The target is a DUF4325 domain-containing protein from Gammaproteobacteria, or possibly one domain of it.

Target sequence: MTIEIDIARDFSKKPFGRNELDGKYSGKRFRDEHLLPALTASDDEILTVNLDGVERGFGSSFLEEAFAGLLRQNIGYDTLKNRLRIMTSNRDYESEIWEYIDEQNERDSA

Starting binder sequence: DDDDDDDDDEEILEAFRELAEQGNEESYEEYLFYQRHRPYYRRLRRKYAAAGGGAGLSRRELRDYEYLRDFEKKIYKIIN

Predicted starting complex, target first:
Amino acid sequence: MTIEIDIARDFSKKPFGRNELDGKYSGKRFRDEHLLPALTASDDEILTVNLDGVERGFGSSFLEEAFAGLLRQNIGYDTLKNRLRIMTSNRDYESEIWEYIDEQNERDSA
Amino acid sequence: DDDDDDDDDEEILEAFRELAEQGNEESYEEYLFYQRHRPYYRRLRRKYAAAGGGAGLSRRELRDYEYLRDFEKKIYKIIN
């Protein structure tokens, strides 16, 4: 069973920025209003996040706060590895997201 | 020359404030985001120029440069 979130459909066609200081549709807001609820509603469902369809692409601060910020909000690294799937026509975004998650996990394990 | 962009800030900010008053708050937020990140963008632009392209930037820096360059281009279109 899969939970699907489409950023352009469900959140914003122009998401940008890290938190509310940058704008309304920030990485922090996407994490808190969409990612965390989806991950905490069950223990084992796959969460697929579709990145396509936004008008300007994604800045690094948005991706870092939204996805590595999940670890900062106590979602486990193994949970993300097992359940989080990134659907994107731009593989650089997926690679970047996992780089941020891995970097945060390394800081947490030190 | 970088100072020319700074000298225009008040005019550009007023233009975006007027757009927000007319209902386009989104463009105003985008300009404020760009303005806060402009020092970082200008540093990346200098590194890009000094290297003759993206080879002198890390992968992450190059992505940041290209992303912020898009905001700069949009700002020029709005105020011209």
């Amino acid at each position: 069973m899969t939970i699907e979130i489409d950023i352009a459909r469900d959140f914003s066609k122009k998401p940008f920025g890290r938190n509310e200081l940058d704008g309304k549709y920030s990485g922090k807001r996407f994490r808190d209003e969409h990612l965390l609820p989806a991950l905490t509603a069950s223990d084992d469902e796959i969460l697929t996040v579709n990145l396509d369809g936004v008008e300007r692409g994604f800045g690094s601060s948005f991706l870092e706060e939204a996805f590595a910020g999940l670890l900062r909000q106590n979602i486990g690294y193994d949970t993300l590895k097992n359940r989080l799937r990134i659907m994107t026509s731009n593989r650089d975004y997926e690679s970047e997201i996992w780089e941020y998650i891995d970097e945060q996990n390394e800081r947490d394990s030190a | 020359d970088d100072d020319d962009d700074d000298d225009d800030d008040e005019e550009i900010l007023e233009a975006f404030r007027e757009l927000a008053e007319q209902g386009n708050e989104e463009s105003y937020e985008e300009y404020l985001f760009y303005q806060r990140h402009r020092p970082y963008y200008r540093r990346l632009r200098r590194k890009y120029a000094a290297a003759g392209g993206g080879a002198g930037l890390s992968r992450r820096e190059l992505r940041d440069y290209e992303y912020l360059r898009d905001f700069e281009k949009k700002i020029y279109k709005i105020i011209n």

Every structure and outcome here is predicted by a model, and none comes from an experiment.

Should Y to L at position 67 of the binder go into the affinity-maturation round?

Prediction: No; it seems to undermine binding. The binder's Y67, on helix 3, rests against F58 and G59 in a target loop, whereas leucine only grazes the target's R56 and G59. Glycine leaves the backbone exposed, and a flat ring probably covers that surface better than a shorter, branched side chain. The starting design remains the running best.

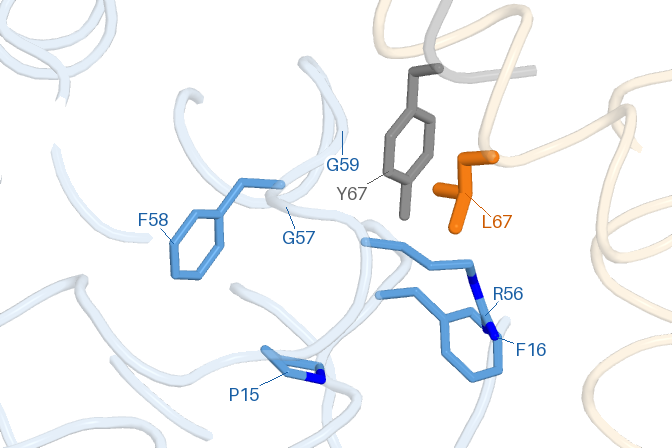
Y to L at position 67 is shown near the target's R56, F58 and G59, with the old side chain gray, the new one orange and target residues blue. Each close-up shows one of several predicted models, with close polar atoms joined by dashes; the description keeps to bonds found in a majority of the models.

If R to N at position 36 and R to Y at position 59 are made together, is the binder stronger or weaker?

Prediction: Much weaker. The binder's R36, on helix 2, forms a salt bridge with the target's D22 and a hydrogen bond to the backbone of L21. Its R59, on helix 3, pairs with the target's D92 and E99. The mutant has no reliable pose, plausibly because neutral side chains cannot replace these charge pairs. Neither change can be blamed individually, and both are dropped.

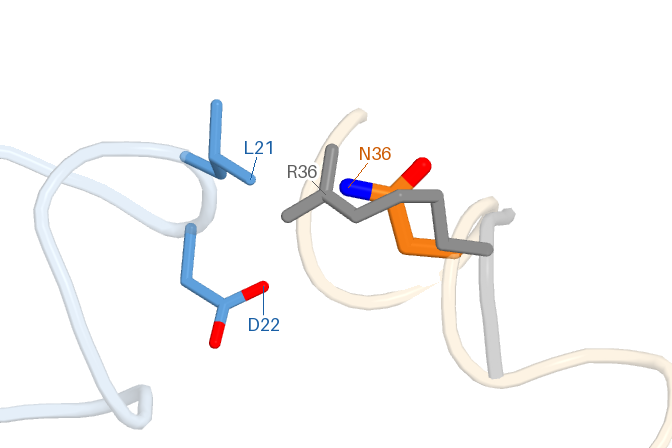
R to N at position 36 is shown beside the target's L21 and D22, with the mutant laid onto the earlier pose.

After Y to F at position 67, does the binder attach to the target better than before?

Prediction: Yes, it attaches better. Phenylalanine keeps tyrosine's contacts with the target's F58 and G59 and also reaches F16, R56 and G57. Nearby, the binder's D64 gains a hydrogen bond to the backbone of the target's S60. Removing the hydroxyl may let the ring settle more fully against these loops, while preserving the flat face that leucine lacks. This mutant becomes the running best.

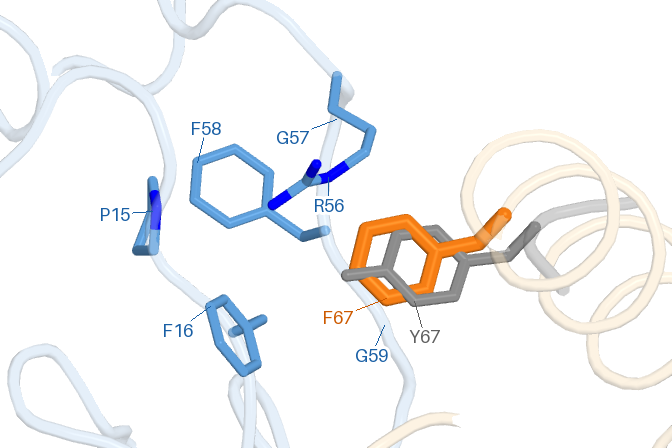
Y to F at position 67 is shown with the target's F16 and the stretch from R56 to G59.

After F to Y at position 33, does binding to the target go down?

Prediction: Yes, it goes down. The binder's F33, on helix 2, lies against the target's F16, G17 and D22, and tyrosine touches the same residues. The added hydroxyl finds no hydrogen-bond partner on the target, but the contacts do not explain the decline. The running best keeps F33.

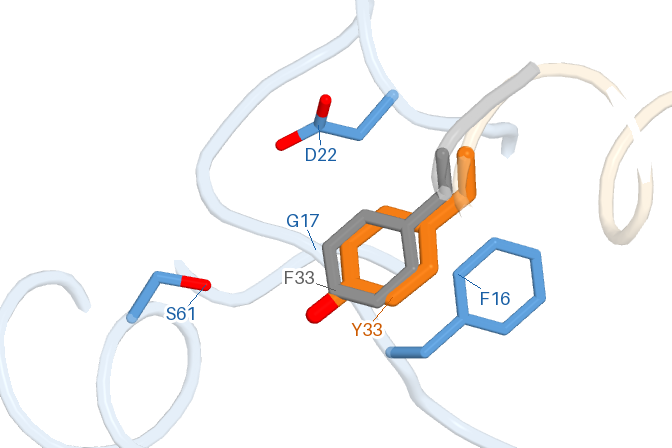
F to Y at position 33 is shown next to the target's F16, G17 and D22.

Should H to M at position 37 go into the next round?

Prediction: No; it appears to weaken binding. The binder's H37, on helix 2, only brushes the target's D22, and methionine makes no lasting contact with the target. The binder's F67 also loses touch with the target's F16, so the cost may be indirect, through a small shift in how the binder sits. H37 stays.

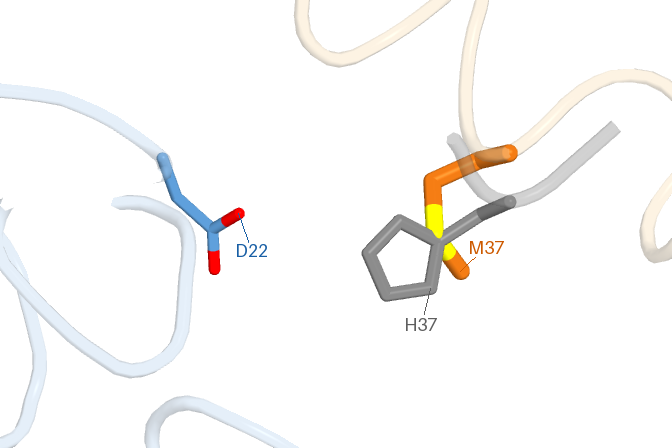
H to M at position 37 is shown near the target's D22.

Would you call the binder stronger or weaker with R to D at position 60?

Prediction: Far weaker. The binder's R60, on helix 3, forms salt bridges with the target's E99 and E103 and leans on Y100. With aspartate there, the model finds no dependable placement for the binder. A likely reason is that, in this sequence, the charge reversal removes attraction to an acidic helix and nothing makes up for it. The running best is unchanged.

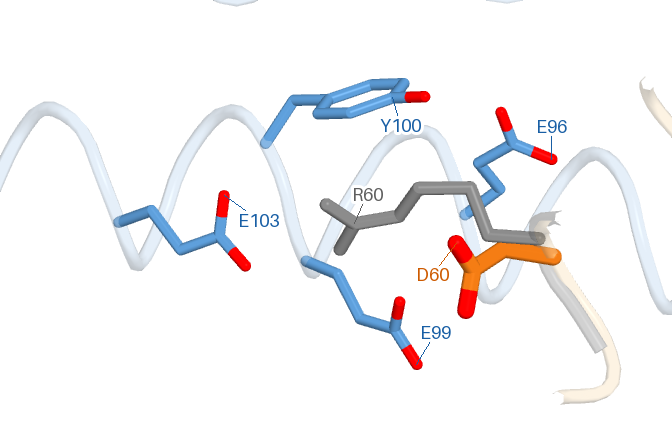
R to D at position 60 is shown facing the target's E99, Y100 and E103, with the mutant laid onto the earlier pose.

Does the binder attach better after F to W at position 71?

Prediction: No, it attaches less well. Both rings, carried on the binder's helix 3, contact the target's F16 and R56. With tryptophan, however, the binder's D64 loses its packing and backbone hydrogen bond with the target's S60, and its R59 no longer packs against the target's D92. The bulkier ring may nudge the helix out of its seat. F71 is retained.

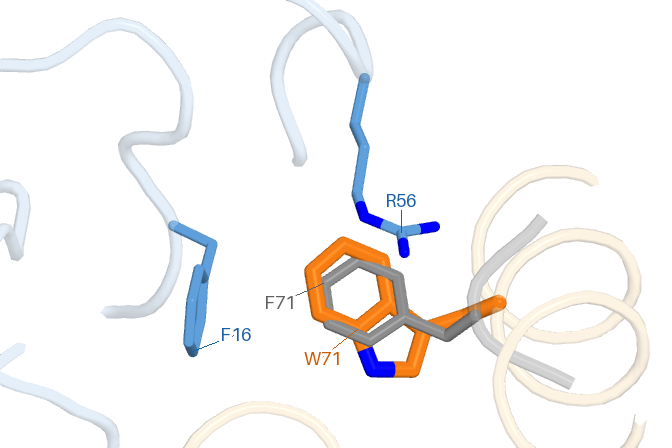
F to W at position 71 is shown against the target's F16 and R56.

Does binding fall after R to H at position 63?

Prediction: Yes, it falls sharply. From helix 3, the binder's R63 hydrogen-bonds to the backbone of the target's F58, lies against Y93 and forms a salt bridge with E96. The mutant cannot be placed on the target with confidence. Histidine is shorter and mostly uncharged, so it probably cannot link the target's loop and helix as arginine does. The running best keeps R63.

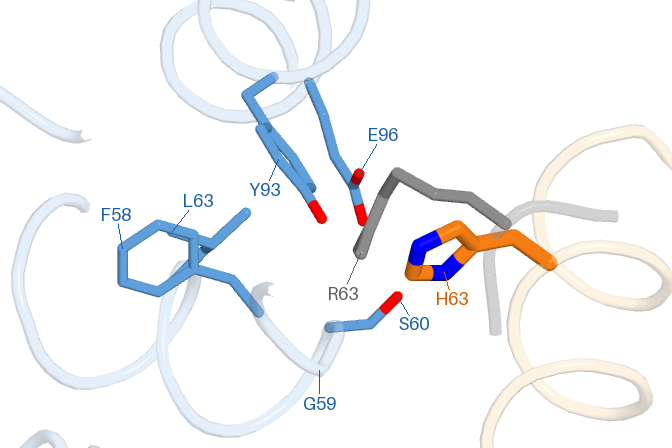
R to H at position 63 is shown among the target's F58, Y93 and E96.

Should F to E at position 67 and F to A at position 71 go into affinity maturation together?

Prediction: No; they seem to undermine binding severely. The binder's two rings cover the target's F16 and the loop from R56 to G59, and without them no convincing pose emerges. Glutamate brings charge to a largely nonpolar contact, and alanine leaves little to pack with. Either could be costly, but this mutant cannot separate their effects. Both are discarded.

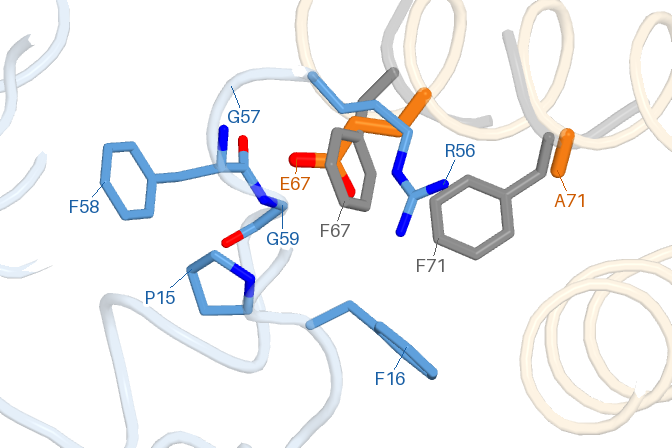
F to E at position 67 and F to A at position 71 are shown by the target's F16 and R56 to G59, with the mutant laid onto the earlier pose.

If K to S at position 74 is made, is the result a stronger or weaker binder?

Prediction: Stronger. The binder's K74, on helix 3, holds a positive charge close to the target's K14 and R56, which are also positive. Serine instead touches R56 and hydrogen-bonds to it, so the gain plausibly comes from trading repulsion for a favorable polar contact. On helix 2, the binder's E30 replaces its E26 as the salt-bridge partner of the target's K14, while its E25 lets go of the target's K24. This mutant, carrying F67 and S74, is now the running best.

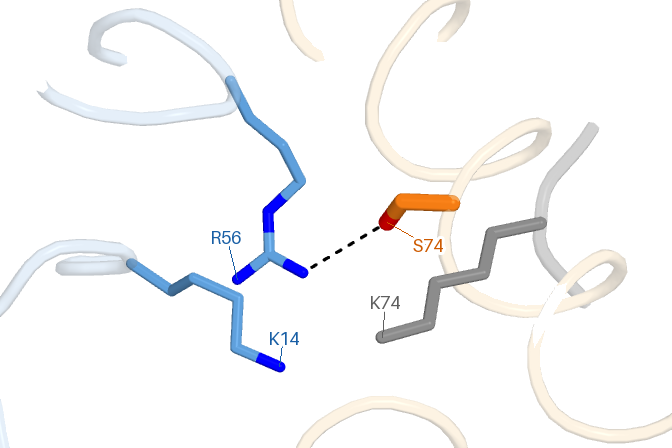
K to S at position 74 is shown near the target's K14 and R56.

After E to D at position 26, does the binder hold the target better than before?

Prediction: No, about as before. In the running best, E26 on helix 2 makes only glancing contact with the target's K14 and Y25. Aspartate forms a salt bridge with the target's K24, but the binder's R60 also comes near the like-charged R18 of the target. These effects may cancel, or a salt bridge at the edge may simply be worth little. The change is not kept.

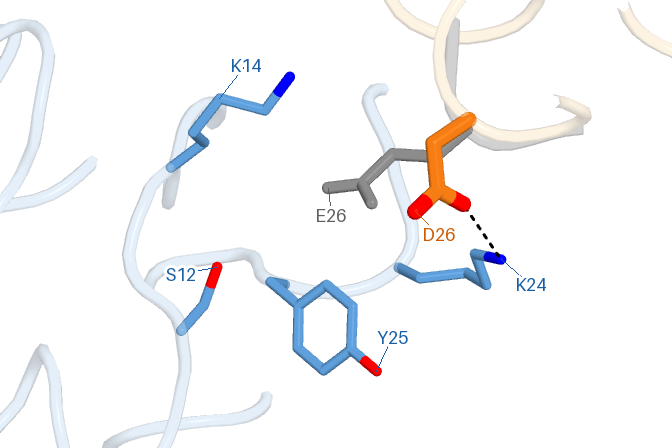
E to D at position 26 is shown with the target's K14, K24 and Y25.

With I to V at position 12 and R to D at position 60, does binding go down?

Prediction: No, it goes up instead. The binder's position 12, on helix 1, has no steady contact with the target as either residue. D60 gives up arginine's salt bridge to the target's E103, but still packs against S60 and Y100 and adds a hydrogen bond to Y100. The binder's neighboring R59 trades its bonds to the target's S95 and E96 for packing on Y100 and a salt bridge with E103.

That handover may explain why aspartate is accommodated here after faring so badly earlier. The sequence now also contains S74 and V12, however, so neither the gain nor the reversal can be assigned to one change. Both changes enter the running best.

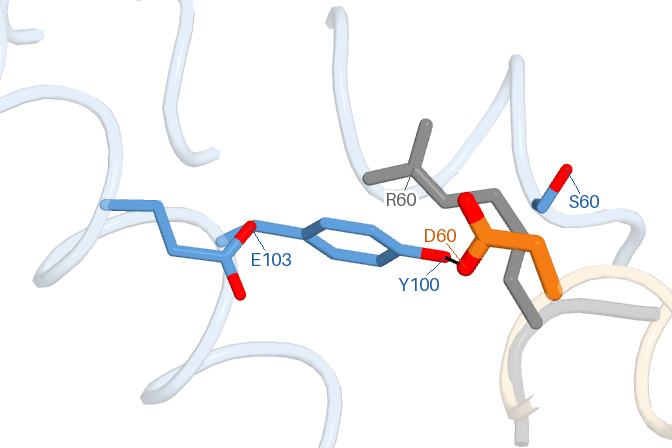
R to D at position 60 is shown beside the target's S60, Y100 and E103.

Should D to E at position 3 go into the next round?

Prediction: Optional; binding seems unaffected. This position lies on the binder's helix 1, and neither side chain makes a sustained contact with the target. Lengthening a distant residue while keeping its charge would be expected to matter little. The running best keeps D3.

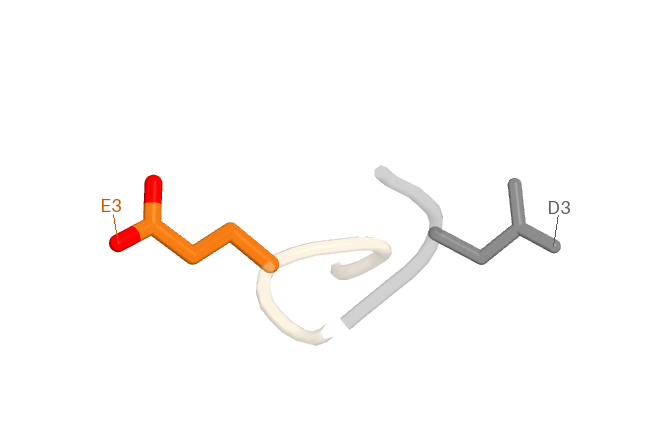
D to E at position 3 is shown with the old binder laid onto the new pose and no target residue close enough to draw.

If F to Y at position 33 is made in the present running best, is the binder stronger or weaker?

Prediction: Neither; it is comparable to before. Tyrosine again matches phenylalanine's contacts with the target's F16, G17 and D22. The earlier penalty does not recur, for reasons the contacts do not reveal, but the hydroxyl brings no benefit in either setting. F33 stays.

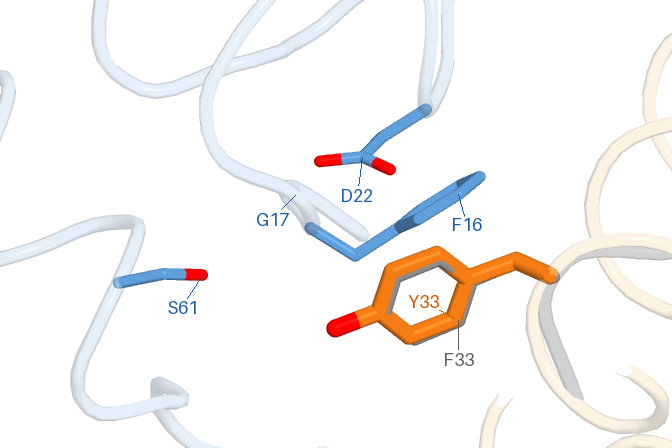
F to Y at position 33 is shown alongside the target's F16, G17 and D22.

Does the binder attach better after F to Y at position 33 together with D to S at position 70?

Prediction: No, it attaches less well. The binder's Y33 keeps the ring's usual partners, and S70, on helix 3, touches the target's R56 just as D70 does. Removing a negative charge beside that arginine could cost some attraction, but the contacts show no clear cause. Neither change is carried forward.

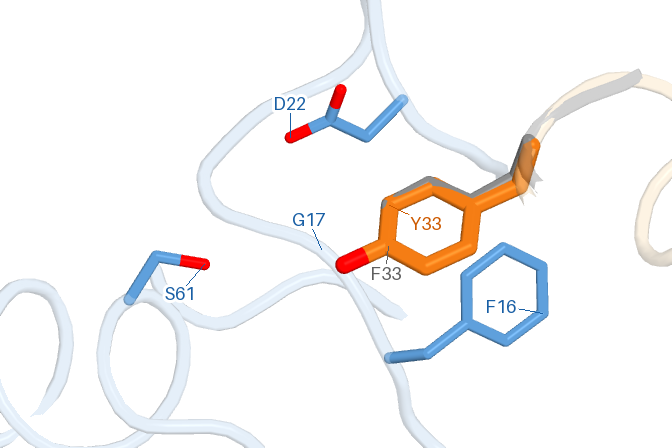
F to Y at position 33, one of this mutant's changes, is shown by the target's F16, G17 and D22.

Does binding go down after D to S at position 70 alone?

Prediction: No, it stays level. The binder's serine preserves the contact with the target's R56, so the negative charge appears dispensable by itself. Y33 and S70 are thus each tolerated in this running best, yet unfavorable together. D70 remains.

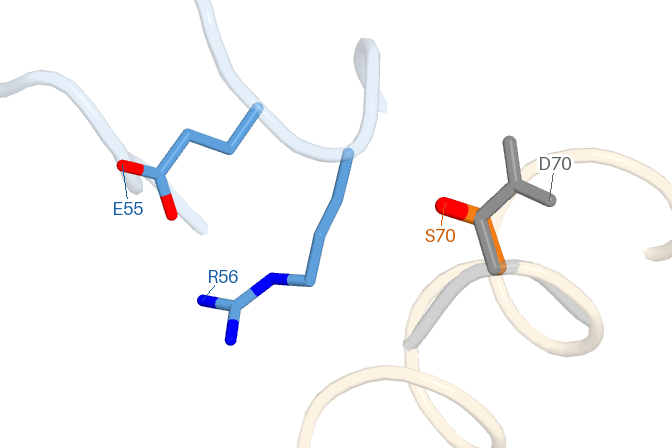
D to S at position 70 is shown near the target's E55 and R56.

Which design comes out best overall?

Prediction: The one combining Y to F at position 67, K to S at position 74, I to V at position 12 and R to D at position 60. It is predicted to bind far better than the starting design, with a confidently modelled interface.

Final binder sequence: DDDDDDDDDEEVLEAFRELAEQGNEESYEEYLFYQRHRPYYRRLRRKYAAAGGGAGLSRDELRDYEFLRDFEKSIYKIIN

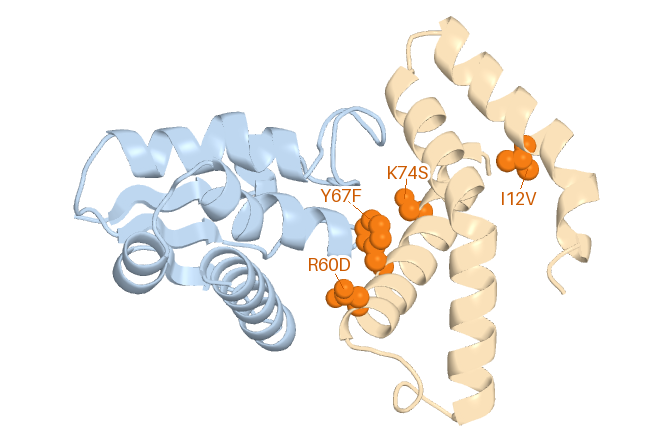
The whole final complex is shown with the target pale blue, the binder pale orange and the side chains that differ from the start as orange spheres.

What does this target want from a binder?

The predictions favor an interface built on helices 2 and 3, with phenylalanines at binder positions 33, 67 and 71 gathered around the target's F16 and its glycine-containing loops. Leucine or tyrosine at 67 and tryptophan at 71 fare worse, and tyrosine at 33 is neutral at best.

Around these rings, the predictions favor matching the target's charges. The binder's R63 reaches the target's E96 and Y93, R59 meets E99 and E103, and R36 pairs with D22. Facing the target's basic K14 and R56, the binder does well with acidic E30 and a small, polar serine at 74 in place of lysine. The binder's D64 hydrogen-bonds to the target's S60, and its D60 to Y100, although aspartate at 60 is favored only alongside V12 and S74, where R59 takes over E103.

The predictions argue against histidine at 63, methionine at 37, removing the arginines at 36 and 59 together, and stripping the rings from 67 and 71. They also favor checking changes in combination, since one that looks harmless alone can cost predicted binding when paired with another.